Tuning a minibinder against a DNA polymerase V subunit

The target is the autoproteolytic subunit of the translesion error-prone DNA polymerase V from Nitrosomonadales, an enzyme that copies past damaged DNA. The site is a patch of strands and neighboring loops, approached by a 68-residue minibinder.

The target sequence, possibly just one domain of the protein: MSPYGEKTSVIRVPASLKSDVLVYLEPFRKASSQDNNSTDAEFPQAISNPRPLPRPIYSGKILAGQSRFPSPAQDYEQKTLDLNDRFIANPPATFFFTVKGDSMIGAGIFDGATLIVDRSLRPKSSNIVIADVDGEWMVKRLYKRSGVIKLLSENPLNEPIVLKEGQELVIFGVVTYVINEAK

The starting binder: MSEIFVKLLAKDYAEAIRKIARKIKNGEKVTEDDLEDFKDLTDLVIEYIKENAEKGGLEYFLKLMAEQ

Modelled complex:
């Protein structure tokens, strides 16, 4: 039986990518980590060394109003953007969440959005965070000052969550980017 | 900092100022905890004003304080 607890198949990969493939597979291994110390990677995590995927990016800014705008073909500075490089500063600490609900719409976070979350950042007041309050996971804006912690919804119809004595708060990480599907 | 955040900040900042003023008026001791809380709030207010300096952030924050 394989170290993954399921049937496997053989593939050929370029030698320069072998370590990357092995890194990708590591979270799926079931070796001696079946005990309680194997629960670390419960959330989708960024790949540490993703294959580069640069795409052209126009170096100018596009106006949101109606105006004359030079065509992208007139951009003499050829620049590229790789989404992983741009949006994932620390891949081993970066995780992704899908939003359900509308409690954060005032921050531009809509139902179905993908959140990029960085666990290596120290949470500060005004950050948007993924938090666990008594086992309930949520995305909220952190209001934090000496002796006071509140978790704010970015929706006027919602009341803030004020941490009461005896409640357990764990901040999983800081939300750095939001990806909404365009409508 | 969002609109909801800064409105809460203005409310809490006004309350912290009133708490200290009340203690002074009543002859109560202003504690180290009172001053640390006031400092934390002041740091957040300064951060908001700096982030919004070119958008009238100071003027808006003063309006919120006046409403308290």

Every residue numbered above 100 belongs to the target, and the rest belong to the binder. The binder's first helix lies against S125, S126, R141, Y143 and L152, and its N-terminal end reaches E154. The second helix meets S125 and S146, and both helices offer an aspartate to R145.

Nothing here is measured in a lab: the structures and the effect of each change are computed. Each variant is built from the best design so far and compared with it.

We begin with F5Y. In the first helix, F5 sits among S125, S126, R141, Y143 and L152. The model says this variant should bind more tightly than the starting design, and it becomes the best design so far. Y5 keeps all those neighbors and adds a hydrogen bond to S125, while I4 gains contact with N155 and L9 with Y143. Tyrosine probably suits this partly polar spot because it preserves the ring and gives the serine a partner.

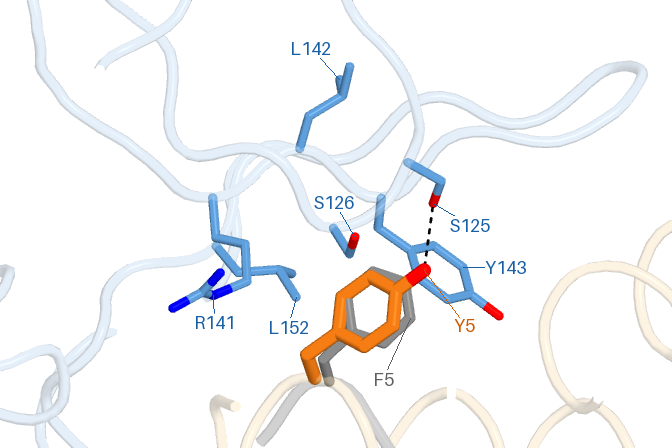
F5Y with target residues S125, S126, R141, Y143 and L152, showing the old side chain in gray, the new one in orange and the target in blue. Each close-up shows one of several predicted models, with close polar atoms joined by dashes; the text counts only contacts that most of the models share.

Next come Y5L and L8M, replacing that tyrosine and a leucine one turn along that touches Y143 and L152. The variant is predicted to bind far worse, and the model cannot place it reliably. Losing the ring and hydroxyl is a plausible cause, though L8M may contribute.

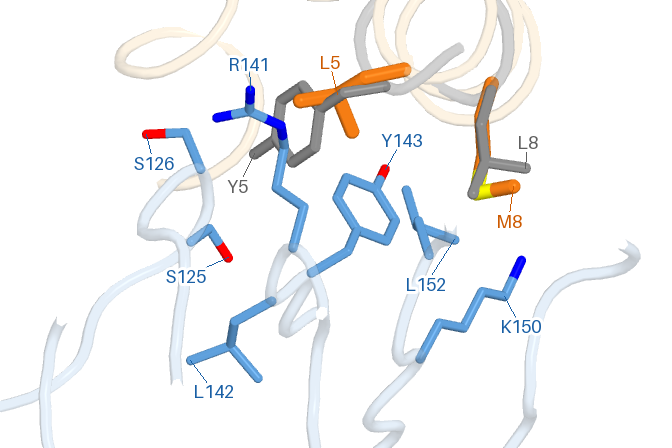
Y5L and L8M with target residues S125, S126, R141, Y143 and L152.

L41E and E47R change the second helix, where L41 rests against R145 and E47 forms a salt bridge with K124. Going by the prediction, this variant will presumably show much weaker binding. No dependable pose emerges. An arginine facing K124 could turn attraction into repulsion, and glutamate removes a hydrophobic side chain, so either change could be responsible.

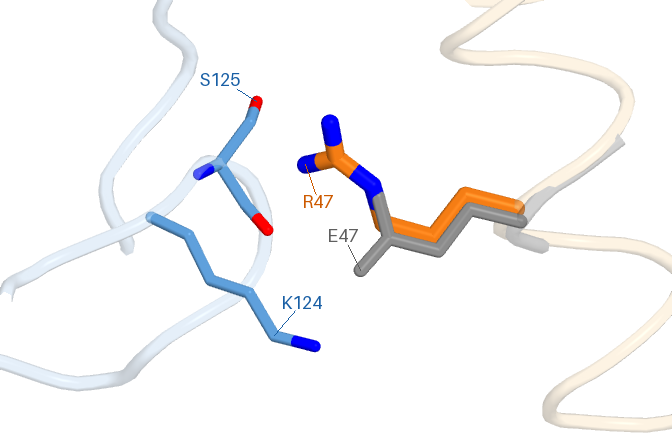
E47R with target residues K124 and S125, the variant laid onto the earlier design's pose.

Y5H and L8M again replace the tyrosine bonded to S125 and the leucine beside Y143 and L152. Predicted affinity is greatly diminished, and the binder's placement is uncertain. Histidine has a ring and can form hydrogen bonds, but it is shorter and more polar than tyrosine and may fill the space poorly. Its effect cannot be separated from that of L8M.

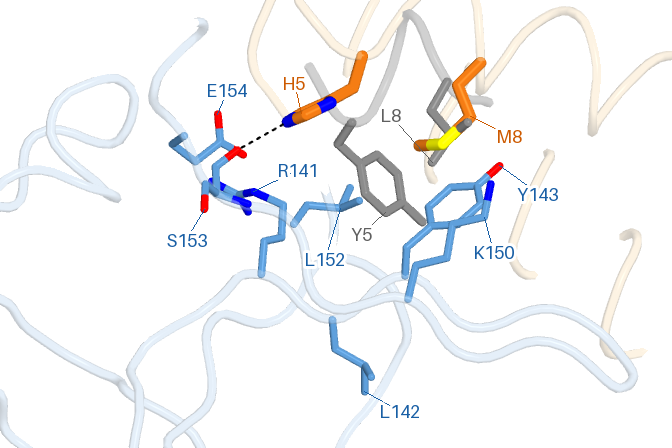
Y5H and L8M with target residues R141, Y143, K150, L152 and E154.

Y5M changes only the tyrosine, with its S125 hydrogen bond and its neighbors across the strands. In the model, this variant should bind much less tightly. M5 reaches the same residues, but the hydrogen bond is gone, as is the contact between L9 and Y143. Phenylalanine also lacks that bond, so the size of the drop may reflect a need for a broad, rigid ring as well.

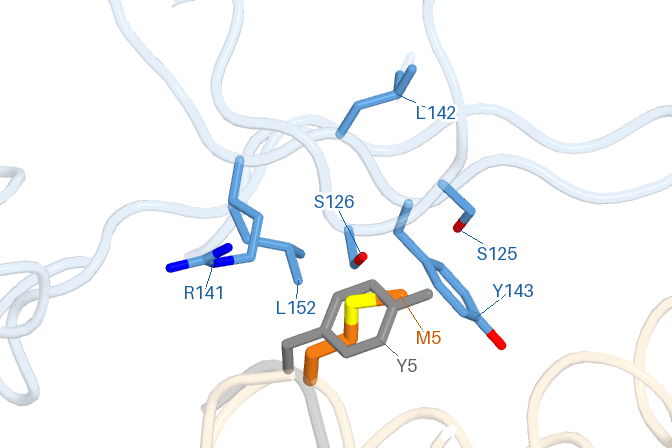
Y5M with target residues S125, S126, R141, Y143 and L152.

L9M and L41F replace one leucine on each helix, the first touching Y143 and the second R145. The variant is predicted to bind far worse. F41 touches both target residues, while M9 only grazes Y143. The N-terminal end shifts too: M1 meets R141, S2 bonds to E154 through its backbone instead, and I4 leaves E154 and N155 for P160. Perhaps the bulkier ring nudges the binder out of its seat, although L9M could also matter.

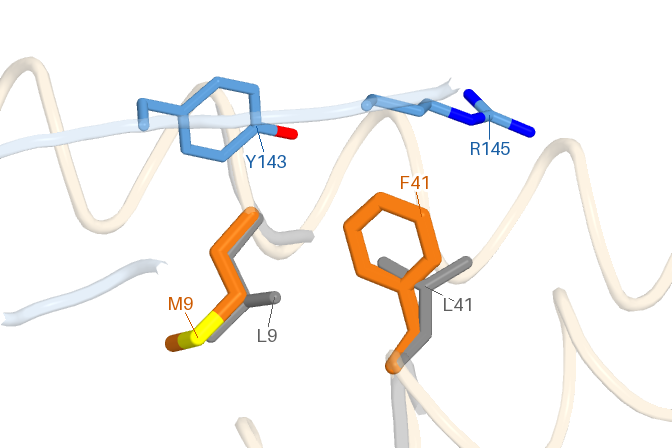
L41F and L9M with target residues Y143 and R145, the old binder laid onto the new pose.

L8E and D12E put two glutamates on the first helix. L8 touches Y143 and L152, while D12 makes a hydrogen bond to Y143 and a salt bridge with R145. The model suggests this variant will show weaker binding. Both glutamates keep those partners and add salt bridges with K150, while M1 loses S126. The new charge pairs may not repay the cost of putting a carboxylate against L152, or of lengthening residue 12.

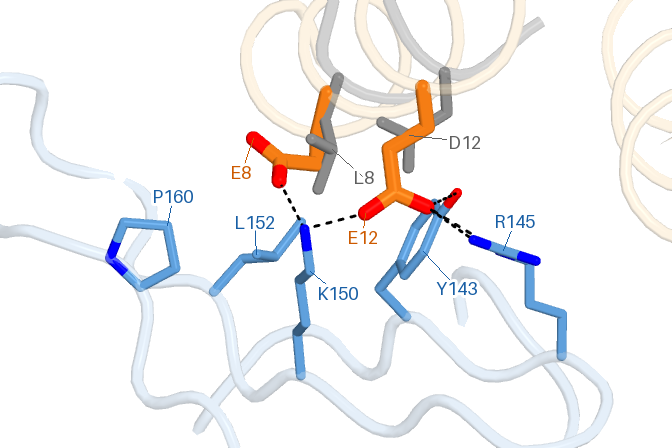
L8E and D12E with target residues Y143, R145, K150 and L152.

L41Y and E47Q replace the leucine against R145 and the glutamate paired with K124. Computed affinity falls a long way, and the model finds no convincing arrangement of the complex. A large ring may crowd position 41, as is possible with phenylalanine, but glutamine also gives up the charge that pairs with K124.

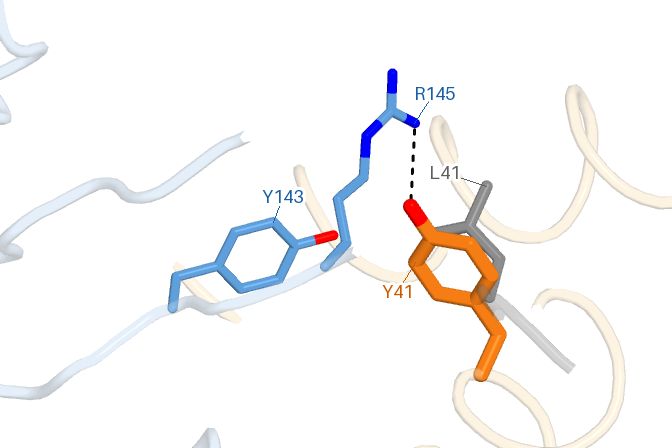
L41Y with target residues Y143 and R145.

D37E and D40S change two aspartates on the second helix. D37 forms a salt bridge with R145, and D40 a hydrogen bond to the backbone of S146. By the model's account, this variant should bind more tightly, and both changes enter the best design so far. E37 keeps the salt bridge, and S40 keeps the hydrogen bond while settling against S146. Glutamate may reach the arginine more comfortably, or a small neutral serine may fit the loop better.

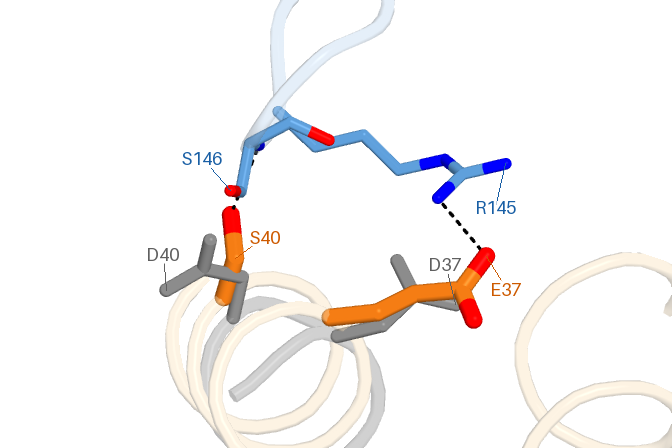
D37E and D40S with target residues R145 and S146.

M1W enlarges the binder's first residue, which at this point only brushes S126 and R141. The variant is predicted to bind far worse. W1 makes firmer contact with S126, but S2 loses R141. The large ring may displace the N-terminal loop, though these small shifts do not fully explain the drop.

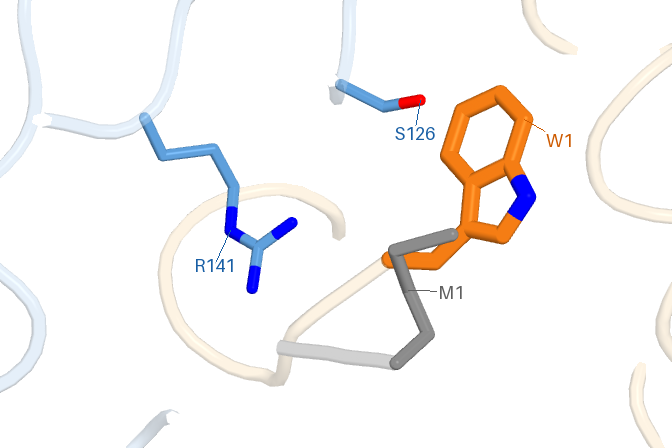
M1W with target residues S126 and R141.

L41I swaps the leucine against R145 for its isomer. The variant is expected to show binding on par with the best design so far, so L41 stays. I41 keeps the R145 contact, and E36 gains a hydrogen bond to S146. A medium-sized aliphatic side chain seems sufficient here, probably because it can lie along the arginine's nonpolar stem.

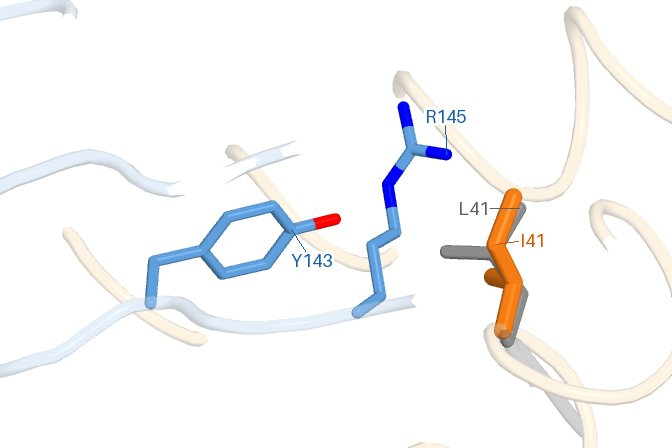
L41I with target residues Y143 and R145.

L44E and E51P alter the second helix, where L44 touches S125 and E51 just skims S126. Predicted affinity is sharply diminished. E44 forms a salt bridge with R145, and P51 has no lasting target contact. Y5 loses its packing against S125 and bonds to the backbone of S126, while S2 loses R141 and I4 loses E154. The glutamate may pull the interface out of register, and proline, which lacks a backbone amide hydrogen, may distort the helix.

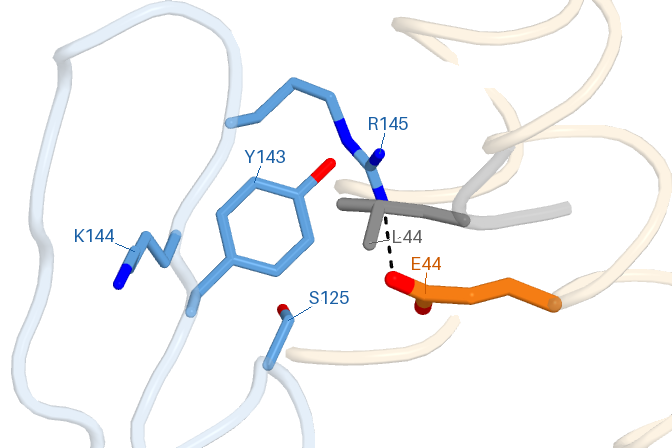
L44E with target residues S125, Y143, K144 and R145.

D12L and L44V replace the aspartate that links Y143 and R145 and the leucine beside S125. The model indicates that this variant should bind much less tightly, and it gives no trustworthy pose. Leucine can supply neither the hydrogen bond nor the salt bridge of D12, a likely cost. Valine's shorter reach and poorer fit in helices could add to it.

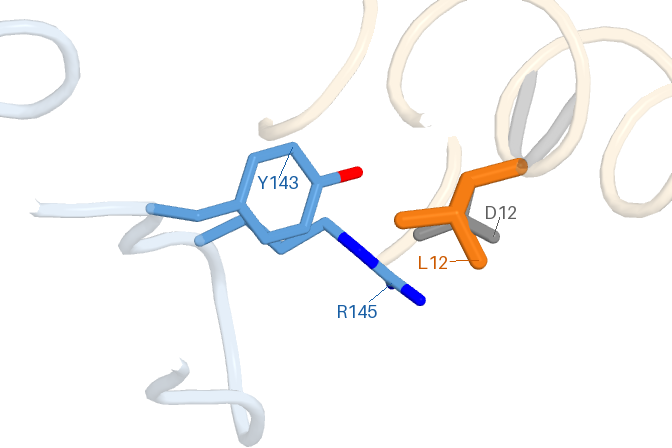
D12L with target residues Y143 and R145, the variant laid onto the earlier design's pose.

S2M and A14V come next. In the N-terminal loop, S2 touches R141 and forms a hydrogen bond to E154, while A14 in the first helix has no regular target contact. The variant is predicted to bind better, and both changes join the best design so far. M2 stays against R141 but gives up the E154 bond. M1 gains a backbone hydrogen bond to R141, and I4 gains one to E154 along with a contact to P156. Methionine may seat this end better, though V14, still away from the target, could help indirectly.

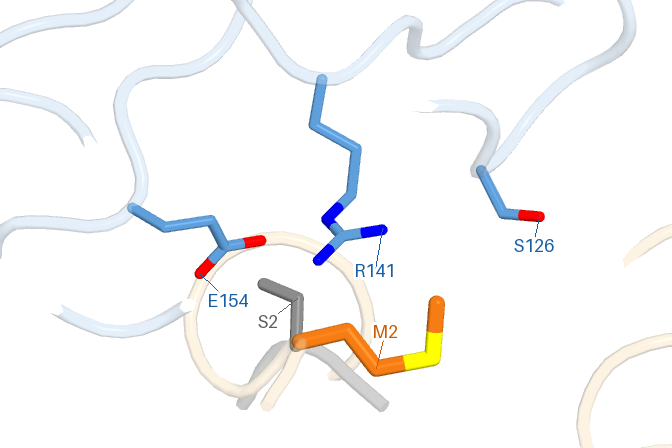
S2M with target residues S126, R141 and E154.

D12E and S40T each add one carbon. D12 holds Y143 and R145, and S40 sits against S146, bonded to its backbone. The prediction is that this variant will show much weaker binding. E12 keeps its partners and adds K150, and L44 now touches R145, but T40 loses the hydrogen bond and makes only glancing contact with R145 and S146. Threonine's methyl group may not fit beside the loop. However, both variants carrying D12E lose ground, so it is also a suspect.

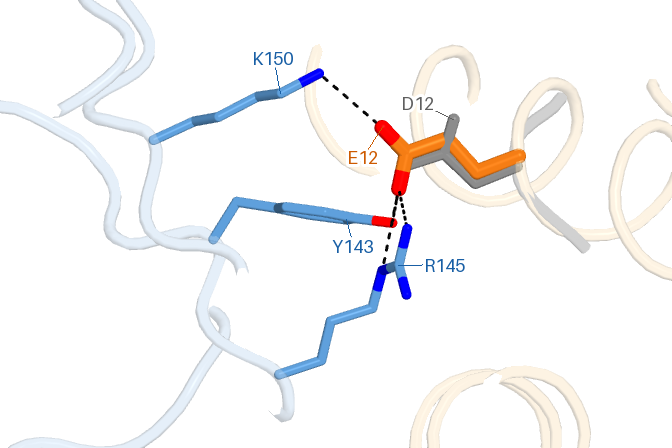
D12E with target residues Y143, R145 and K150.

Y5F and S40D restore two starting residues. Y5 now has a backbone hydrogen bond to E154 as well as its bond to S125, and S40 is bonded to S146. Computed affinity is diminished. F5 keeps the same packing but loses both hydrogen bonds, D40 keeps the serine's contacts, and M1 picks up A107. The result fits the earlier benefit of the tyrosine hydroxyl, although S40D may share the cost.

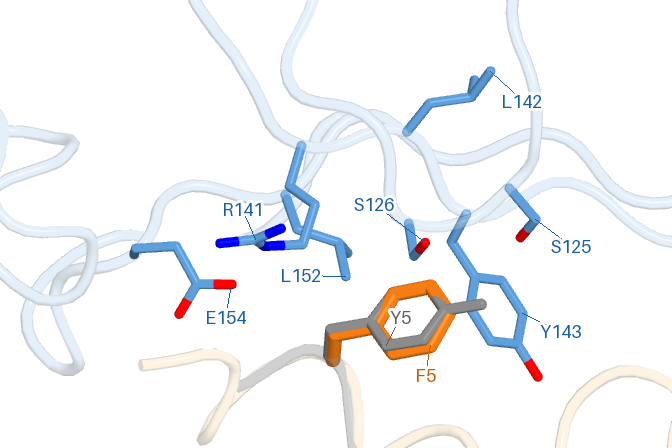
Y5F with target residues S125, S126, R141, Y143, L152 and E154.

The best design overall carries S2M, F5Y, A14V, D37E and D40S. It is predicted to bind far better than the starting design, and the model is confident in its interface.

The final sequence: MMEIYVKLLAKDYVEAIRKIARKIKNGEKVTEDDLEEFKSLTDLVIEYIKENAEKGGLEYFLKLMAEQ

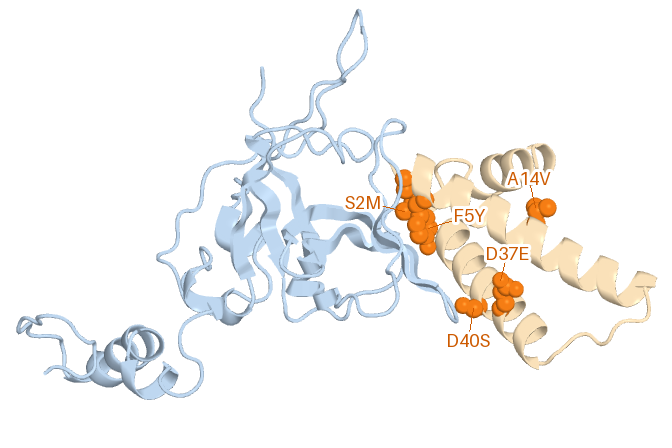
The final complex, with the target in pale blue, the binder in pale orange and side chains that differ from the start as orange spheres.

The predictions favor a tyrosine at binder position 5, with its ring among S126, R141, Y143 and L152 and its hydroxyl bonded to S125. This is the clearest preference, since it rests on single changes. Leucines at 8 and 9 extend the contact over Y143. Around R145, the favored arrangement is aspartate at 12, glutamate at 37 and leucine or isoleucine at 41, with serine at 40 meeting the backbone of S146 and leucine at 44 beside S125. At the N-terminal end, methionines at 1 and 2 engage R141, while I4 meets L152, E154 and P156. Most of these choices are tested only in pairs, and I4 is never varied.

The predictions argue against methionine at 5 and tryptophan at 1. More tentatively, they disfavor rings at 41, threonine at 40, proline at 51 and replacing D12 or E47. Extra salt bridges are no guarantee either: the variants that add them to K150 or R145 are all predicted to bind worse, so fit appears to matter more here than additional charge.